# Mutating a minibinder against an S-adenosyl-L-methionine hydrolase-like protein

The target is an S-adenosyl-L-methionine hydrolase-like protein from Eracentumvirus.

Target sequence: MIAQTIKKAKYTVIASASRSNLTEAANIDRHIDAGFTLSALGYDRHVDVKGFYRETQADFASVELSRAIPVHTLNEVQQLATMYCGAFEQDCILAINNQTGDVWLVNLEGELFAKLGKWTLHTKKDASWNAYTYDGAFYYTAE

Starting binder: MERLRRELERIIEELRRLLPDIEEIFVRITPRGVSIVVILPNYWILIRMDRDFRISIFILRRR

In silico complex, binder last:
Amino acid sequence: MIAQTIKKAKYTVIASASRSNLTEAANIDRHIDAGFTLSALGYDRHVDVKGFYRETQADFASVELSRAIPVHTLNEVQQLATMYCGAFEQDCILAINNQTGDVWLVNLEGELFAKLGKWTLHTKKDASWNAYTYDGAFYYTAE
Amino acid sequence: MERLRRELERIIEELRRLLPDIEEIFVRITPRGVSIVVILPNYWILIRMDRDFRISIFILRRR
Repeated sequence: MIAQTIKKAKYTVIASASRSNLTEAANIDRHIDAGFTLSALGYDRHVDVKGFYRETQADFASVELSRAIPVHTLNEVQQLATMYCGAFEQDCILAINNQTGDVWLVNLEGELFAKLGKWTLHTKKDASWNAYTYDGAFYYTAE
Repeated sequence: MERLRRELERIIEELRRLLPDIEEIFVRITPRGVSIVVILPNYWILIRMDRDFRISIFILRRR
């Protein structure tokens, strides 16, 4: 669970290696390859999660394999942003300041370029949400 | 598989020759291809090679 993972870390990164234009099998392989890369770079602790995102015009939501990765420094957040945005061609990653609850988007350059709100835990899914993270037990939004 | 292993061995030999300060090399081999992570004092190199032997390289500055 994300809540147990983040208790001792200053930041939590939420990131996916998935690309919407790829097959499920290809995205599973990218997810595994991202895990291998994290381990090689010394990021040993992480939790598999699912990202849920609905485009404004879409009737259905995209579900993507993601990870919650606890880190202790802003430099580590920026390294993970460069890894995911560069090597796995993502537009951005999420960074959560665990002390304030602030949720940021972070780009390839490591820039915290957009504040999304406060990281908020829910026990039940709300049909109105356009984006959330699911860790197998709880739902999380940036409000 | 045998051709993929030979190409992997060549890549590793070339990396060590070109970059004598390599600290570590991590390799993952799958049916879809090969992933290599090269650790140097100041940066990381991520290398992927697919089954058609197409190579992509990404370099990360260590922080």

All structures and outcomes here are computed predictions, not measurements.

## 1. R32→F + R61→K

The binder's loop residue R32 rests against target A25 and D29, while its strand 4 residue R61 grazes target Q79. Is R32→F + R61→K a gain or a loss for binding?

A predicted gain, and this mutant becomes the incumbent. F32 also reaches target A26, K61 hydrogen-bonds through its backbone to Q79, and binder T30 picks up a hydrogen bond to D29. The ring plausibly suits the small, nonpolar alanines, though either mutation could be responsible.

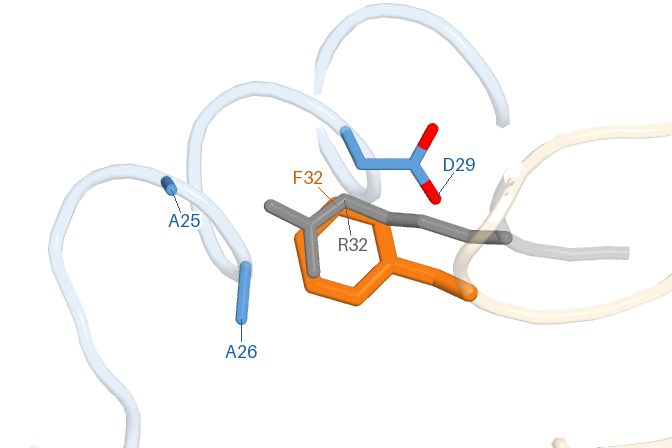
R32→F beside target A25, A26 and D29, with the old side chain gray, the new one orange and target residues blue. In every panel, a dashed line is a polar contact in that particular model; only those that persist from model to model count as bonds in the text.

## 2. R28→M + I39→R

On binder strand 1, R28 forms salt bridges with target D29 and D33 and lies against I32 and F36. On strand 2, I39 brushes target A40 and L41. Does R28→M + I39→R improve or worsen binding?

It worsens predicted binding sharply. M28 keeps the packing without the salt bridges, and R39 finds no steady partner. The lost charge pairing may matter, but so may placing a bulky charge near nonpolar residues.

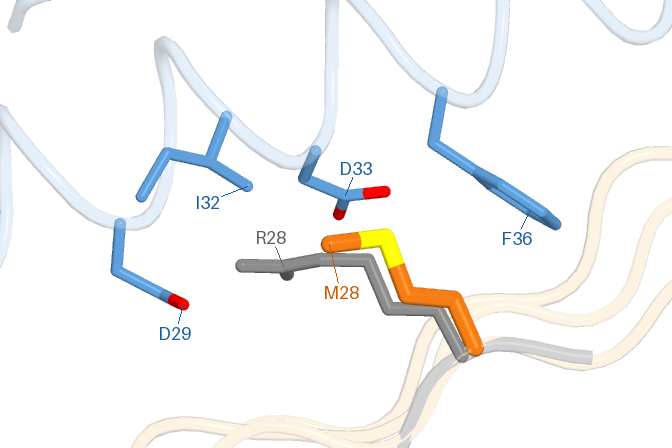
R28→M with target D29, I32, D33 and F36.

## 3. V37→A + F58→A

The binder's V37, on strand 2, touches target T37 and A40, and its F58, on strand 4, covers target G86 and A87. With V37→A + F58→A, does the binder hold on any differently?

Yes, it loses much of its modelled hold. A37 only skims A40, and A58 keeps just G86. Shrinking both hydrophobic side chains probably leaves the interface underfilled.

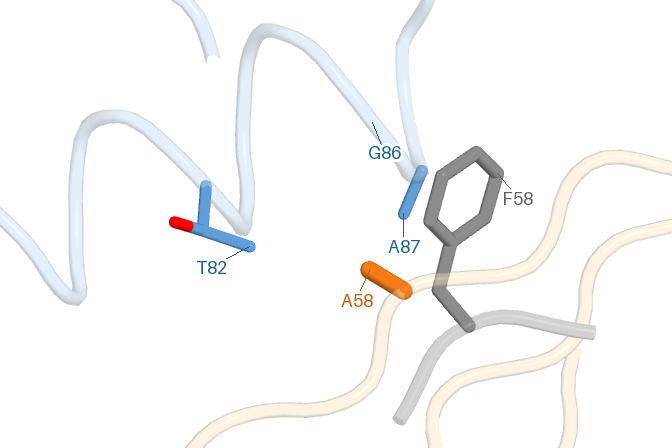
F58→A with target T82, G86 and A87.

## 4. R28→H + R63→M

Binder R28 pairs with target D29 and D33, and the terminal R63 lightly touches target N75, E76 and Q79. Does binding survive R28→H + R63→M intact?

No, it is predicted to weaken greatly. The model cannot place this mutant on the target with confidence, so there are no reliable contacts to explain the loss.

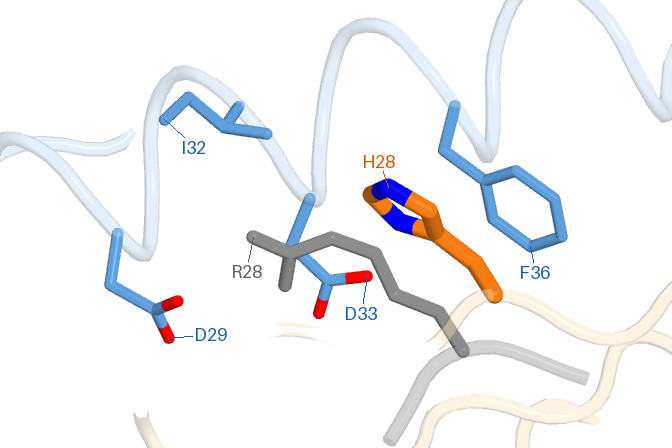
R28→H with target D29, I32, D33 and F36.

## 5. F26→Y + L60→F

Binder F26, on strand 1, sits against target F36 and A40, while L60, on strand 4, meets target T82 and M83. Would you call F26→Y + L60→F a gain or a loss?

A loss, by the prediction. Y26 keeps the same partners, but F60 trades M83 for G86 and A87, and binder W44 and L46 lose their respective contacts with target Q79 and T37. The larger ring at 60 may disturb its neighbors.

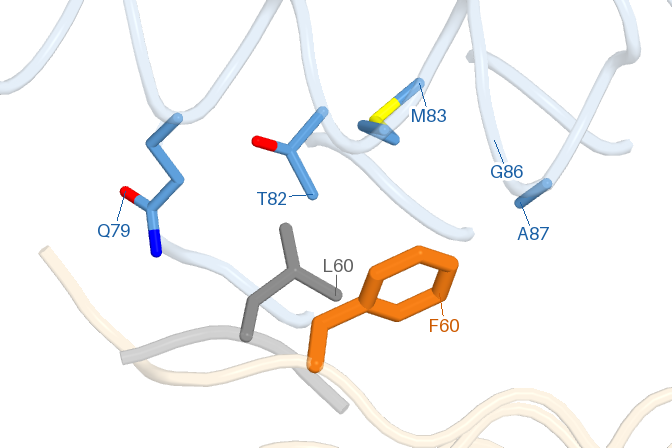
L60→F with target Q79, T82, M83, G86 and A87.

## 6. R28→F + L60→S

Binder R28 engages target D29, I32, D33 and F36, and binder L60 leans on T82 and M83. Can you tell whether R28→F + L60→S helps or hurts?

It hurts computed binding, and the binder shifts. F28 now meets target D33, A87 and F88, S60 hydrogen-bonds to Q79, and binder F32 leaves A25. Changing two separate contact points may let the sheet slide.

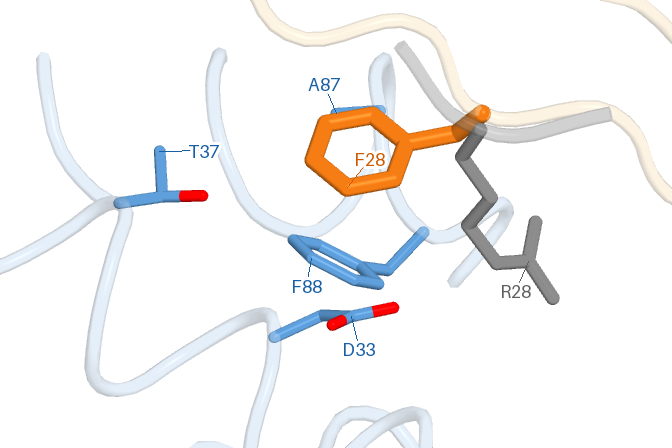
R28→F with target D33, T37, A87 and F88, the old binder laid onto the new pose.

## 7. F26→Y

The ring of binder F26 contacts target F36 and A40. If we swap in F26→Y alone, does the hold change?

Not really; the predicted hold is about the same, and the incumbent stays. Y26 touches the same residues, so the hydroxyl seems harmless. That points to L60→F as the likely problem in mutant 5.

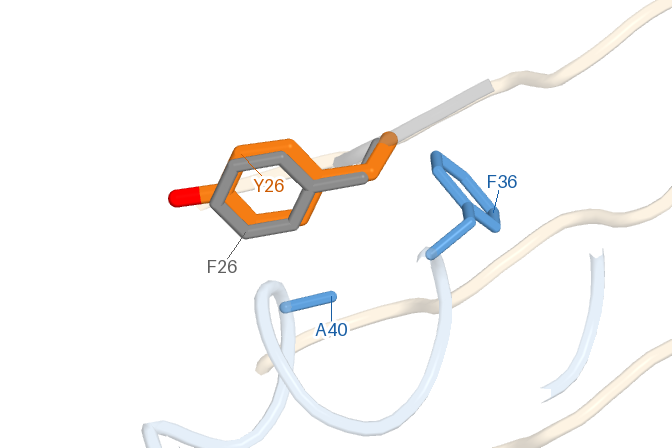
F26→Y with target F36 and A40.

## 8. R28→E + I39→S

Binder R28 offers a positive charge to target D29 and D33, while I39 is barely in reach of target A40 and L41. Does binding come through R28→E + I39→S intact?

Yes, essentially intact in the model, though the incumbent is not displaced. E28 still touches F36 but puts a negative charge near D33, and S39 has no steady contact. The contacts do not explain this tolerance. It suggests that lost salt bridges alone cannot account for the earlier setbacks involving position 28.

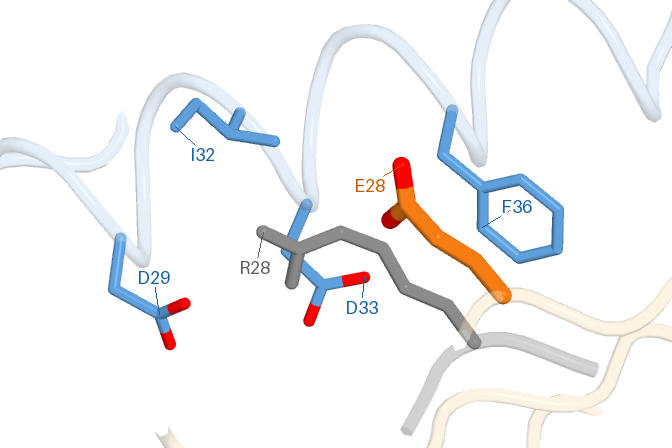
R28→E with target D29, I32, D33 and F36.

## 9. L60→T + R63→K

Binder L60 packs against target T82 and M83, and R63 skims N75, E76 and Q79. In your view, is L60→T + R63→K a gain or a loss?

The model indicates a loss. K63 settles against N75 and Q79, but T60 gives up M83, and binder R48 loses its hydrogen bond to target A87's backbone. Every mutant replacing L60 has fared worse, hinting that leucine's size and shape fit here, though it was never changed alone.

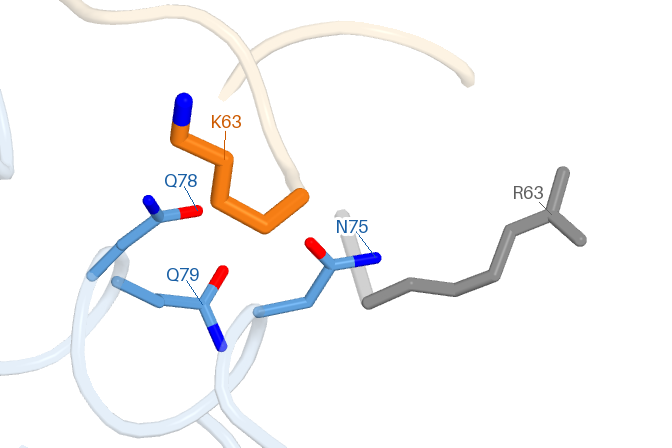
R63→K with target N75, Q78 and Q79.

## 10. R63→N

At the binder's tip, R63 makes only glancing contact with target N75, E76 and Q79. Does R63→N improve or worsen binding?

It improves predicted binding and becomes the incumbent. N63 merely grazes N75 and Q79, so the contacts offer no clear reason.

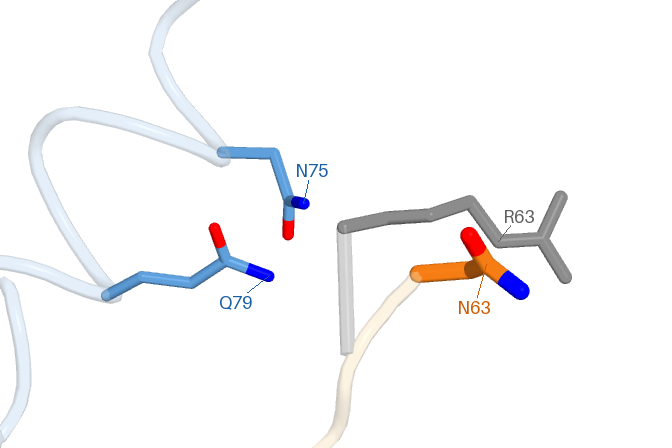
R63→N with target N75 and Q79.

## 11. S35→T + F58→W

Binder S35, on strand 2, hydrogen-bonds to target D33 and touches F36, while F58 lies over G86 and A87. Does S35→T + F58→W alter the binder's grip?

Yes, it is expected to hold on better, and both mutations are carried forward. T35 keeps the hydrogen bond and adds packing against D33, while W58 extends to target L108. Both probably fill more space while preserving the existing chemistry, and their contributions cannot be separated.

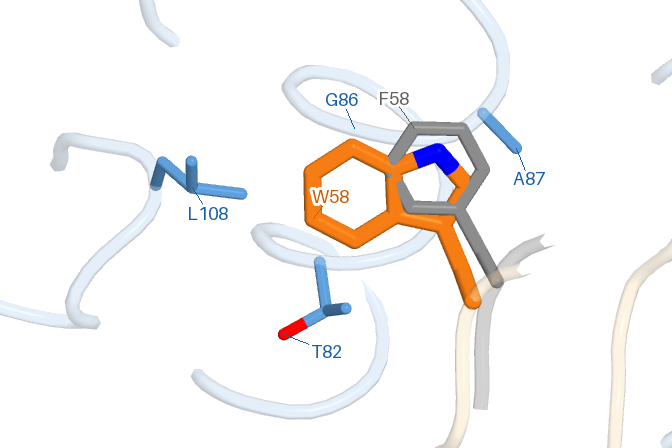
F58→W with target T82, G86, A87 and L108.

## 12. T30→S + W44→F

Binder T30, on strand 1, touches and hydrogen-bonds to target D29. W44, on strand 3, contacts target L41, Y43 and Q79. Does binding survive T30→S + W44→F?

Yes, predicted binding is about unchanged, so the incumbent stands. S30 retains the hydrogen bond, and F44 loses Y43 but keeps L41 and Q79. A hydroxyl and an aromatic ring may be enough at these sites.

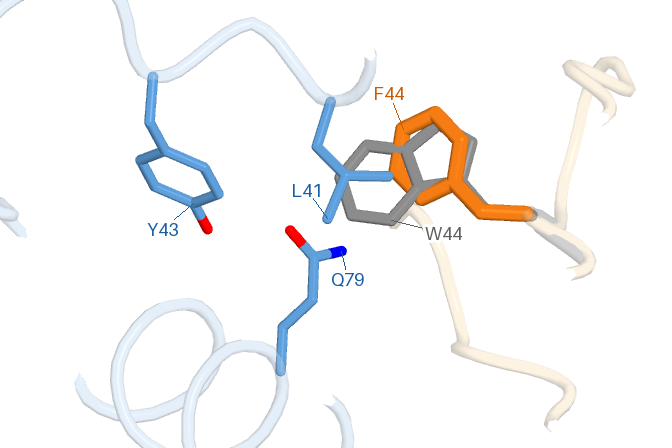
W44→F with target L41, Y43 and Q79.

## 13. F26→A + S56→R

Binder F26 rests on target F36 and A40, whereas S56, on strand 4, has no steady target contact. Is F26→A + S56→R a gain or a loss?

A computed loss. A26 keeps only F36, while R56 forms a salt bridge with target E89. Either the missing ring or the added arginine could be costly; a new salt bridge does not guarantee a gain.

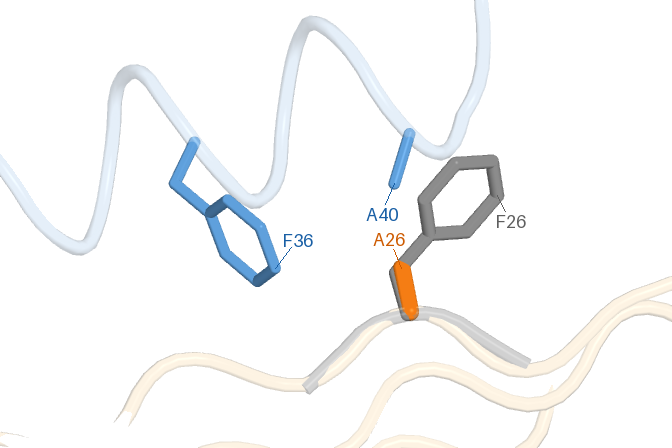
F26→A with target F36 and A40.

## 14. F26→A + T30→S

In the incumbent, F26 still touches target F36 and A40, and T30 hydrogen-bonds to target D29. Does F26→A + T30→S strengthen or weaken binding?

It strengthens modelled binding, giving a new incumbent. Binder A26 keeps F36, and S30 keeps its hydrogen bond. Packing is only lost, so the contacts do not explain the gain. The ring at 26 appears dispensable, making S56→R the likelier problem in mutant 13.

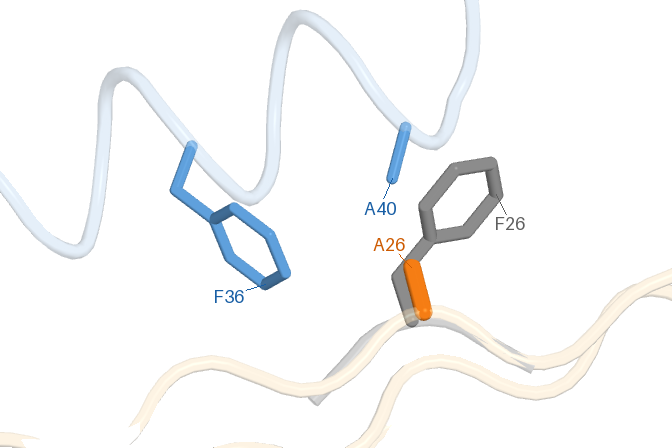
F26→A with target F36 and A40.

## 15. E24→R + F53→G

Neither binder E24, on strand 1, nor F53, on strand 4, steadily touches the target. With E24→R + F53→G, is the hold any different?

Not really, according to the model, and the incumbent remains. R24 hydrogen-bonds to target A40's backbone, while G53 has no steady partner. A bond at the interface's edge may be worth little.

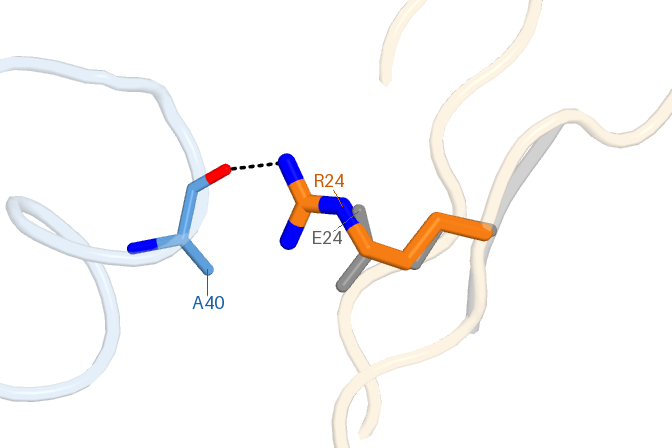
E24→R with target A40.

## 16. R48→K

On binder strand 3, R48 forms a salt bridge with target D33, hydrogen-bonds to A87's backbone and packs against A87 and F88, close to the target's like-charged R30. Does R48→K leave binding intact?

Yes, it is predicted to stay about level, and the incumbent keeps its place. K48 retains the salt bridge and A87 packing. Those may suffice, or distance from target R30 may offset the lost contacts.

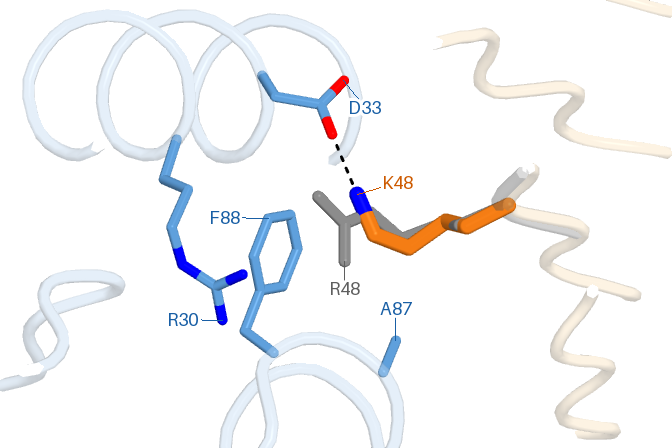
R48→K with target R30, D33, A87 and F88.

## 17. L19→H

Binder L19 sits in a loop with no steady target contact. Is L19→H a gain or a loss?

Seemingly neither; the prediction is a wash, and the mutation is not kept. H19 also makes no steady contact, which probably explains the indifference.

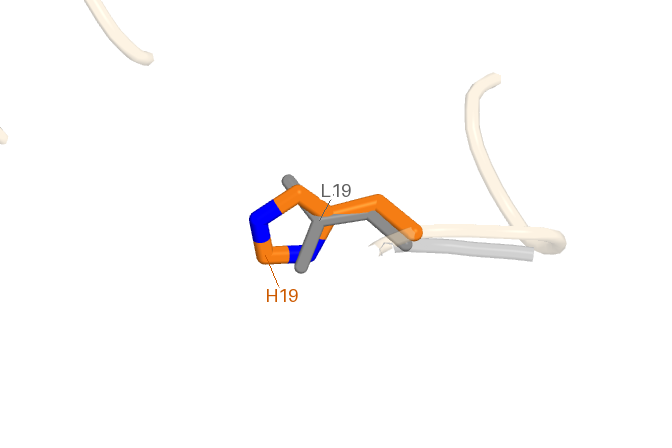
L19→H, with no target residue close enough to draw.

## What this target wants

The best design is mutant 14, carrying F26→A + T30→S + R32→F + S35→T + F58→W + R61→K + R63→N. It is predicted to bind far better than the starting design, with a confidently modelled interface.

Final binder: MERLRRELERIIEELRRLLPDIEEIAVRISPFGVTIVVILPNYWILIRMDRDFRISIWILKRN

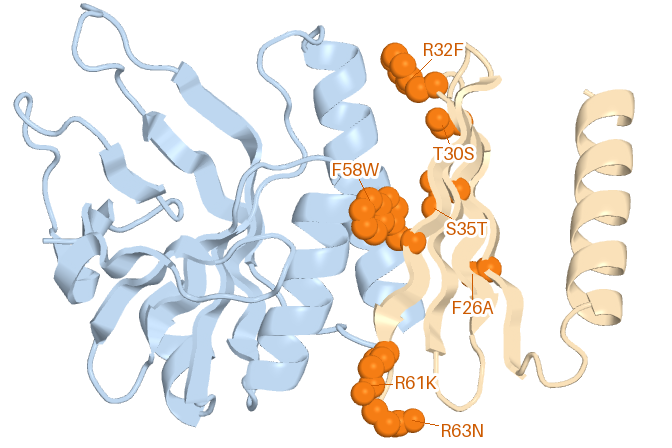
The final complex, with the target pale blue, the binder pale orange and side chains that differ from the start as orange spheres.

The predictions favor a sheet that lays hydrophobic side chains across the target's helices. These include binder V37 on target A40, an aromatic at 44 on L41 and Q79, L46 on T37, M83 and A87, and L60 by T82. The best design also has F32 over target A25 and A26 and W58 over G86, A87 and L108, though each arrived with another mutation.

Target D29 and D33 are met by small hydroxyl side chains at binder positions 30 and 35, and D33 also by arginine or lysine at 48. Arginine at 28 is the safest choice, although one glutamate mutant is tolerated. Binder position 26 needs no ring, and asparagine is favored over arginine at 63.

The predictions argue against shrinking binder V37 and the aromatic at 58 together, or replacing L60. They also advise caution with arginine at 39 or 56, and with methionine, histidine or phenylalanine at 28, all seen only in double mutants.